A binder for this site on a bacterial GIY-YIG domain-containing protein had to cover nonpolar helical side chains while accommodating the charged groups and exposed backbone beside them. Burying the former is generally favorable, whereas burying the latter without a partner carries a cost.

Target sequence: MYWIHRIGTFFNDEPGNYILAKEVEAGSWEAVYIGHTASLQKQLVDPEKEACAKQNGATHVHVHSTPTGESRRAAEQIDLVAKWRPVCNE

Starting nanobody sequence: QVQLQESGGGLVQAGGSLRLSCKASGIVDSIYMTTWYRQAPGKERELVALIFRGGNAGTVDSVKGRFTISRDNVQNTVYLEMNNLKPEDTAVYYCNAYVHALRRDYWGQGTQVTVSS

This is the structural model for those sequences.
């Protein structure tokens, strides 16, 4: 289950998957960038992807703690990308 | 708009290789992401691999190390190179092109891959 926070929110140092998103209508979200990380506390994306996300209106990050390993987090990212079609993942 | 034509399927023995092609025509510069899916009889369609216009690509765990997705910008063709094929890979393979500006998916008609024991 993904939890919604504003970008810049402090997270515990946990591994996880995340979606940088913008609200397109009340309660309706568009995925802008989708990633995974060994540490939700550290910088989530490289500077190029962060810039793309800002340019495309991302304001929130949806997070899910995924402690099971990098291979599992990478697989979840691919599934999310295929489903939500984020503009900044190319 | 965008038309996709898959090719390269066929019958192959286990351990063999095939290369599938997804040739795009129409407004091909508008394609943001191309995805391969597959559907075995009696099962739901499942993701196999995807590639973005910029070249970033990924495959699902079940085919990691065996399948590679790639793109030829001159031919407007996306390939799925399938190695070390197993009977479990038997399915109809479909390509999908997503045009972000239109929020639209375009599908090919599929190509059959059959892997015999």

All structures and binding outcomes here were computed, and none was measured. Residues were numbered sequentially along each chain, without an antibody numbering scheme. Mutations were always in the nanobody, and each trial was built on and compared with the best design so far, called the template.

Trial 1 combined N56D and Y98F. N56, in CDR2, had hydrogen-bonded to the backbone of target N89 and E90, while Y98, in CDR3, lay against target R85. Predicted binding was greatly reduced. The variant could not be placed reliably on the target. A new carboxylate near target E90 may have been repelled, although the lost tyrosine hydroxyl could also have mattered.

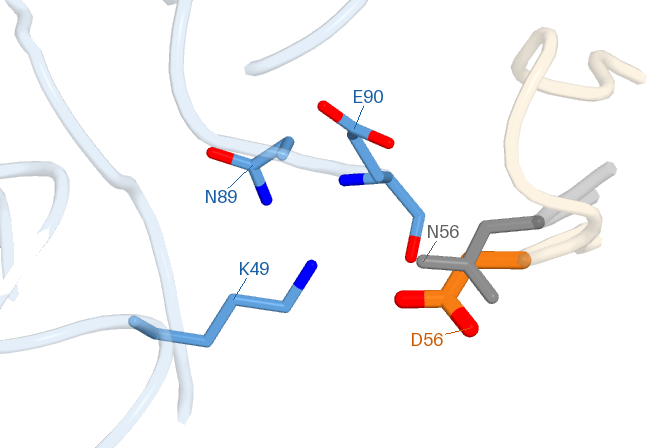
N56D is shown near target N89 and E90, with the old side chain in gray, the new one in orange and target residues in blue. Dashes in these pictures mark polar contacts in a single prediction; the text follows the consensus of the predictions, so the two can differ.

Trial 2 introduced G58A and T59P at CDR2 positions that only grazed target I78. Predicted binding was essentially unchanged, and the template was retained. A58 now rested against I78, while P59 remained peripheral. An added methyl group apparently offered too little to register.

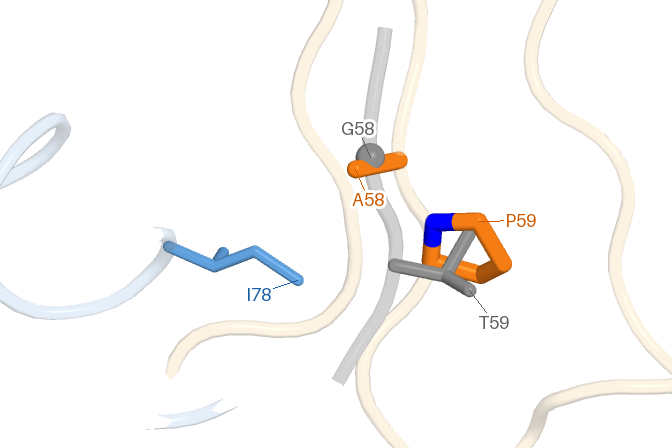
G58A and T59P are shown beside target I78.

Trial 3 altered CDR3 with H100K and D105W. H100 had contacted target V87, and D105 had formed a salt bridge with target R85. Predicted affinity fell sharply, with no dependable binding geometry. Exchanging an acid for a bulky indole while adding a positive charge plausibly made this loop a poor match for the arginine.

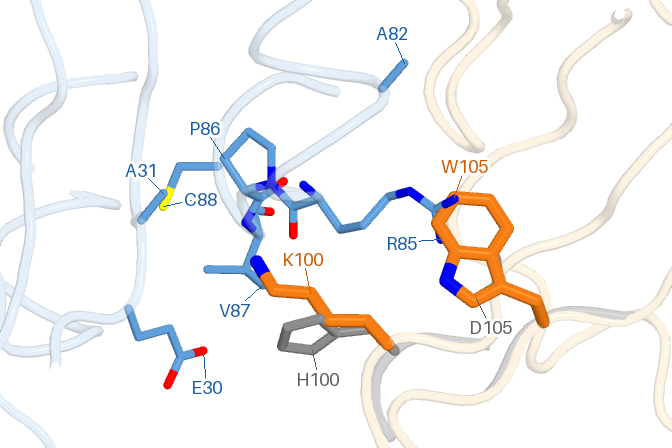
H100K and D105W are drawn on the template's pose near target R85 and V87.

Trial 4 made G58D and T59K at the fringe of target I78, together with D105N at the salt bridge to target R85. The variant was expected to bind about as well as the template, which stayed in place. D58 leaned on I78, N105 hydrogen-bonded to R85, and nanobody Y32 lost its bond to the target N89 backbone. A neutral polar partner for R85 therefore seemed tolerable in this combination.

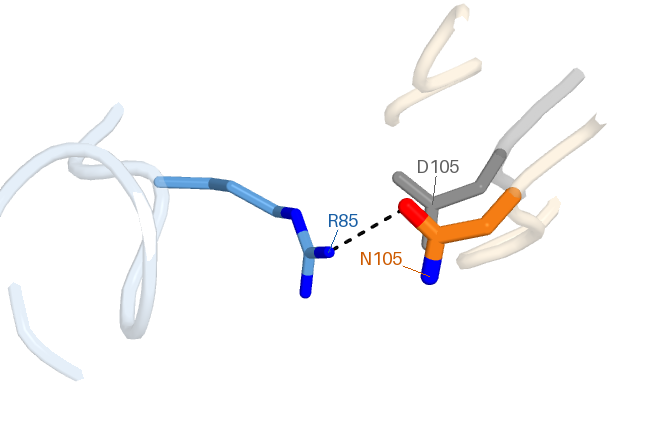
D105N is shown next to target R85.

Trial 5 combined Y32L, L50M and D105V. Y32, in CDR1, had hydrogen-bonded to the backbone of target P86, V87 and N89 and contacted V87 and E90. L50, in CDR2, covered target I78, V81 and A82, and D105 paired with target R85. By the model, the variant was far less likely to bind, and its position was unresolved. Valine could offer R85 no polar partner, but all three parts of the interface had changed together.

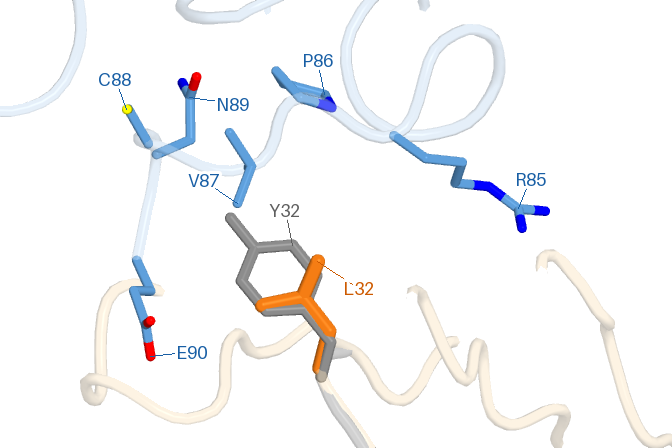
Y32L is drawn on the template's pose beside target P86, V87, N89 and E90.

Trial 6 paired Y32L with Y98V, replacing the tyrosines that met the target backbone around V87 and the side chain of target R85, respectively. The design was predicted to bind much worse. No convincing complex emerged, perhaps because removing both rings stripped too much surface from one end of the interface.

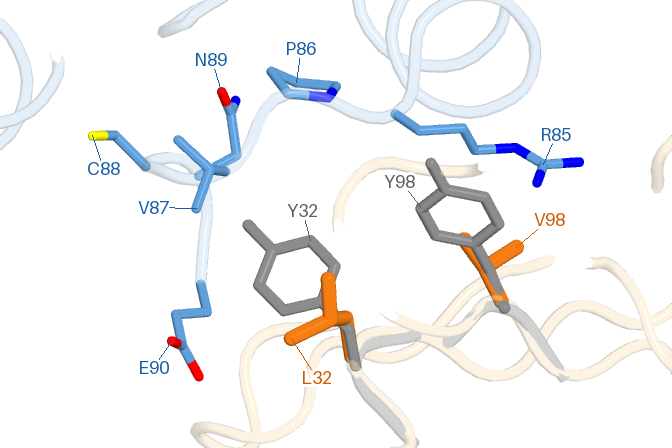
Y32L and Y98V are drawn on the template's pose near target R85, V87 and E90.

Trial 7 changed the same tyrosines through Y32F and Y98H and added R103S, at a CDR3 arginine that formed a salt bridge with target E30. Predicted affinity dropped steeply, and the binding mode was uncertain. Keeping rings at both positions was thus insufficient when the hydroxyls and that salt bridge were removed together.

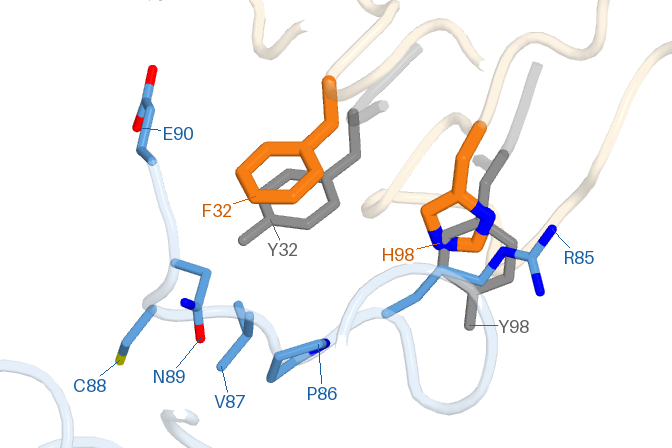
Y32F and Y98H are shown with target residues R85 through E90.

Trial 8 introduced G58Q, where glycine had skimmed target I78, and D105E, at the acid paired with target R85. Predicted binding was improved, and this variant became the template. Q58 lay against I78 and hydrogen-bonded to target Q77, E105 preserved the salt bridge, and nanobody V60 also reached I78. Meanwhile, Y32 lost its bond to target N89, and nanobody R53 and R103 loosened from target E90 and E30, respectively. Longer side chains may have bridged the interface better, although neither mutation was tested alone.

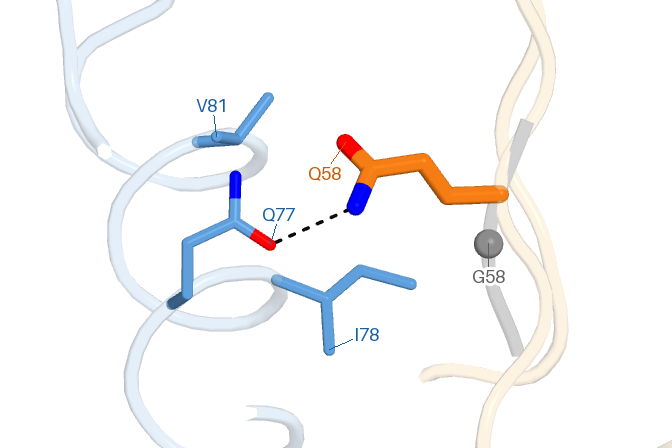
G58Q is shown with target Q77, I78 and V81.

Trial 9 comprised F52M, T59P and R103K. F52, in CDR2, had spanned target V81, N89 and E90, whereas T59 and R103 made only glancing contact with target I78 and E30. The variant was expected to be a weaker binder. K103 formed a salt bridge with E30 and Y32 regained its N89 bond, but M52 missed V81 and nanobody N56 no longer rested on E90. Loss of the broad phenyl ring was a plausible cause.

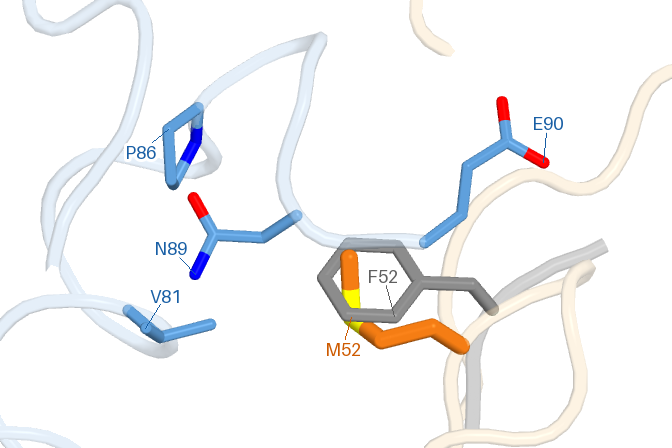
F52M is shown among target V81, N89 and E90.

Trial 10 placed acids at two contacts with Q58D and Y98E. Q58 had engaged target Q77 and I78, and Y98 had lain along target R85. Predicted binding was severely reduced, leaving no credible pose. Because D58 had been tolerated in trial 4, suspicion fell mainly on Y98E. An opposite charge apparently could not substitute for a ring against the arginine.

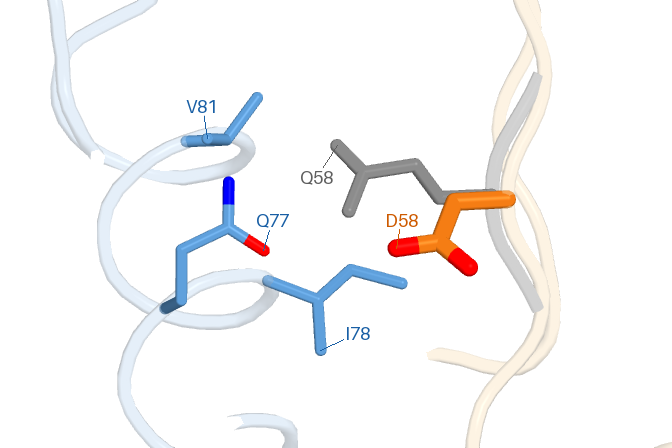
Q58D is drawn on the template's pose beside target Q77, I78 and V81.

Trial 11 combined R53Y, N56Y and R103H. R53, in CDR2, had brushed target E90, N56 had bonded to the target N89 backbone and contacted E90, and R103 had brushed target E30. The model made binding much less likely and settled on no reliable arrangement. The tyrosines may have crowded the target's C-terminus, and the design also lost positive charge near both glutamates.

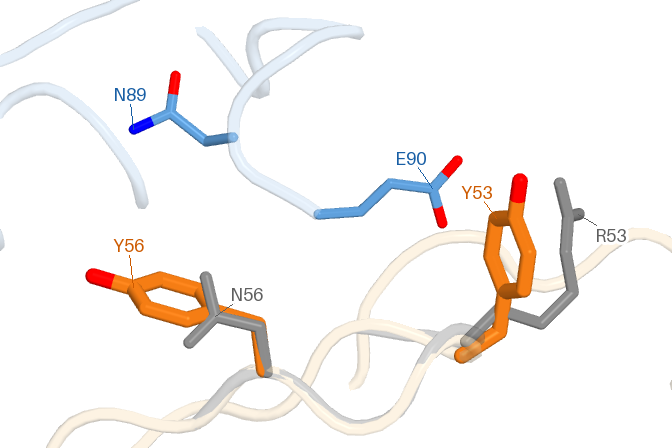
R53Y and N56Y are drawn on the template's pose near target N89 and E90.

Trial 12 made Y32W, Y98F and R103L. Y32 had bonded to the backbone of target P86 and V87, Y98 had contacted target R85, and R103 sat at the edge of target E30. Predicted affinity fell. W32 spread over R85, P86, V87 and E90, exchanging the backbone bonds for one to E90. F98 stayed on R85, while L103 had no stable contact. The larger ring evidently did not make up for the accompanying changes.

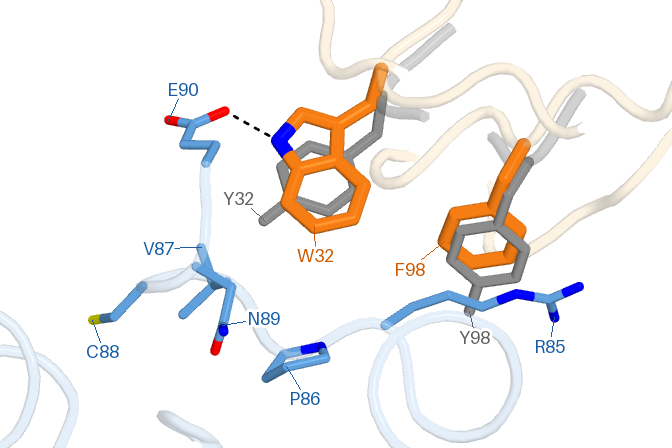
Y32W and Y98F are shown with target R85, P86, V87 and E90.

Trial 13 paired L50I with F52M, at residues covering target I78, V81 and A82 and target V81, N89 and E90, respectively. The variant was predicted to bind worse. I50 kept the leucine's partners, but the trial 9 pattern recurred, with M52 missing V81 and N56 slipping off E90 despite the restored Y32 bond to N89. This strengthened the inference that phenylalanine suited position 52.

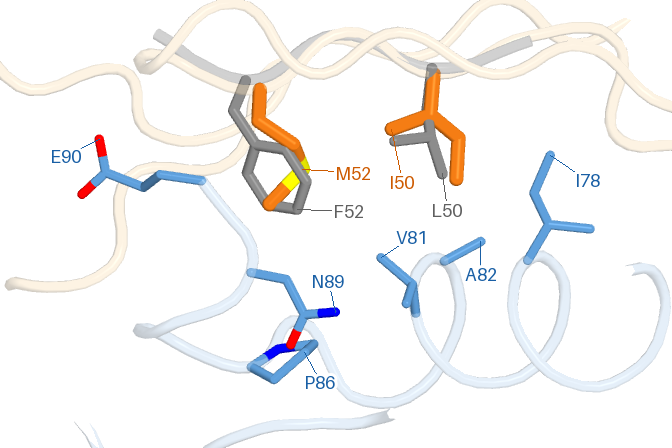
L50I and F52M are shown near target I78, V81, A82, N89 and E90.

Trial 14 introduced Y32I and Y98Q, replacing the rings that contacted target P86, V87 and E90 and target R85, respectively. The result was expected to be a far weaker binder, without a well-defined complex. As in trial 6, losing both aromatic surfaces may have undermined this end of the site.

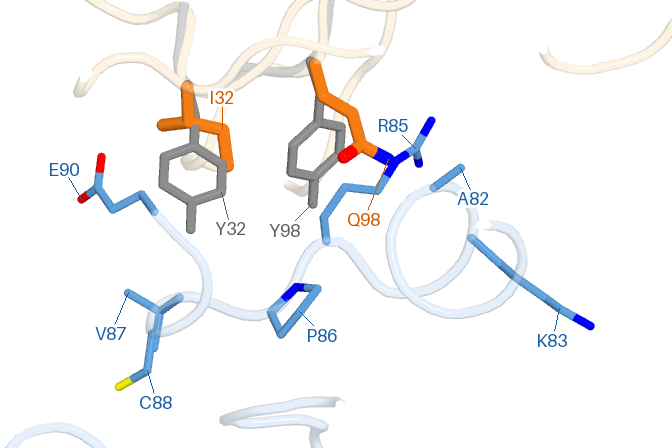
Y32I and Y98Q are drawn on the template's pose near target R85, P86, V87 and E90.

Trial 15 combined L50M, on the target I78, V81 and A82 patch, with Y98W, against target R85. Predicted binding was reduced. Both new residues kept those partners, and target E90 gained a salt bridge from R53 and a backbone hydrogen bond from Y32. However, the nanobody's Q58 lost its bond to Q77, V60 left I78, and N56 came off E90. The altered shapes may have shifted how the nanobody was seated.

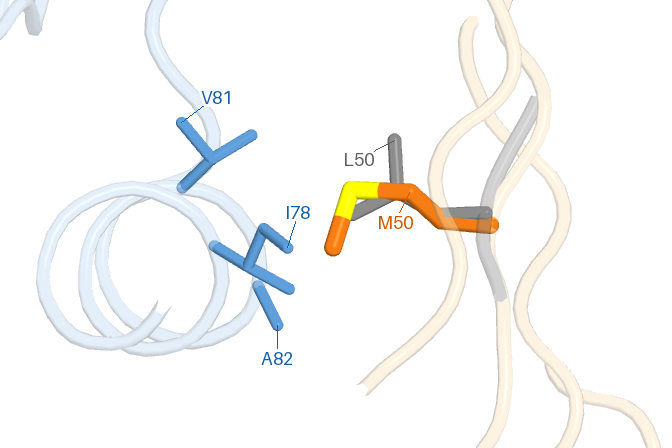
L50M is shown against target I78, V81 and A82.

Trial 16 comprised Y32L, M33L and T59F. Y32 had bonded to the target P86 and V87 backbone, its CDR1 neighbor M33 had contacted target A82 and R85, and T59 had grazed target I78. Predicted affinity rose, and the variant became the template. L32 rested on V87 and E90 without the backbone bonds, L33 contacted R85, and F59 stayed peripheral. R53 regained its salt bridge with E90, but the Q58 bond to Q77 and the V60 contact with I78 disappeared, and R103 approached the like charge of target K22. These contacts did not clearly explain the gain. They did show that Y32 was replaceable, so the earlier Y32L results probably depended on the accompanying mutations or the template.

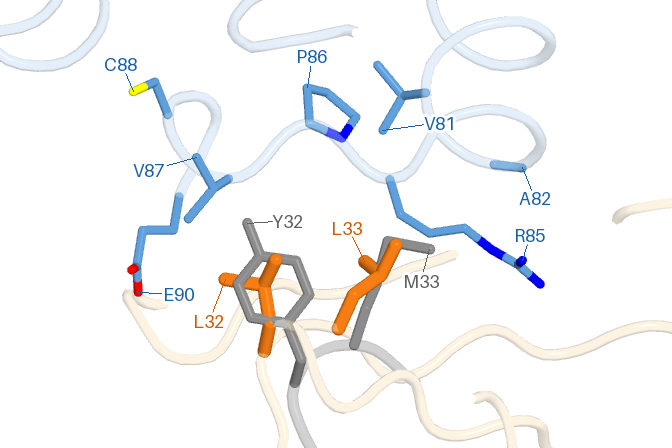
Y32L and M33L are shown near target A82, R85, V87 and E90.

Trial 17 made A57T in CDR2 and V99I in CDR3, where neither residue had a persistent target contact. Predicted binding was effectively unchanged, and the template was kept. The new side chains also stayed clear of the target, which probably accounted for the neutral result.

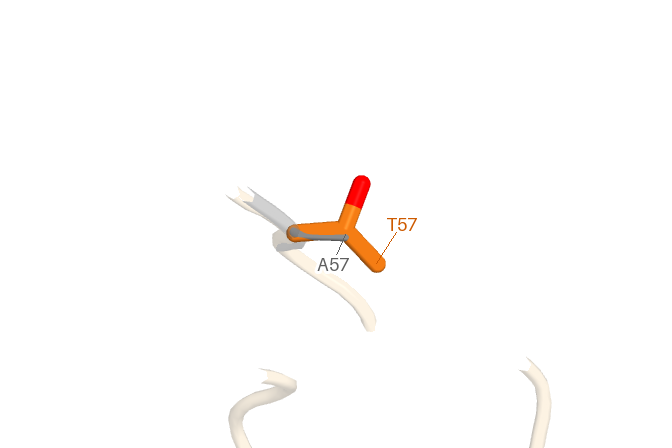
A57T is shown, with no target residue close enough to be drawn.

The best design overall came from trial 16 and carried Y32L, M33L, G58Q, T59F and D105E. It was predicted to bind far better than the starting nanobody, although its modelled interface was only moderately confident.

Final nanobody sequence: QVQLQESGGGLVQAGGSLRLSCKASGIVDSILLTTWYRQAPGKERELVALIFRGGNAQFVDSVKGRFTISRDNVQNTVYLEMNNLKPEDTAVYYCNAYVHALRREYWGQGTQVTVSS

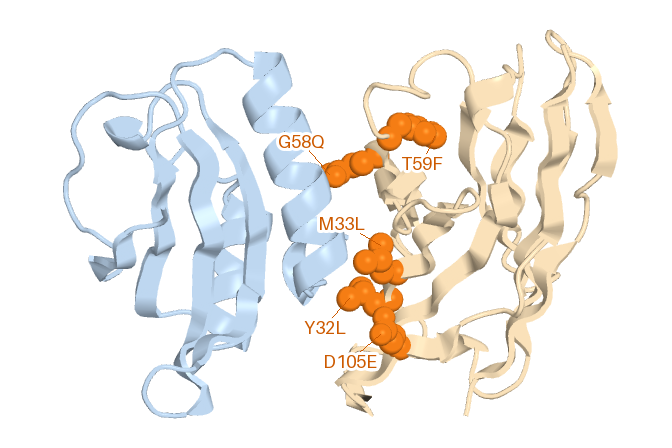
The final complex is shown with the target in pale blue, the nanobody in pale orange and side chains differing from the start as orange spheres.

The predictions favored nonpolar coverage of target I78, V81 and A82 by framework L47, L50 and F52, with Q58 alongside I78. At target R85 they favored the ring of Y98, with L33 nearby and a polar partner, E105 in the best design. Target V87 was covered by H100 and L32, while target N89 and E90 suited the small neutral amide of N56 and the positive charge of R53. R103 paired with target E30, despite the neighboring K22.

The changes to avoid, by these predictions, were replacing Y98, especially with a small or polar residue, shortening the reach of F52 with methionine, putting an acid or a large ring at position 56, and making position 105 hydrophobic. Every variant carrying one of these was predicted to bind worse, but each held other mutations too, so the individual preferences remained inferences.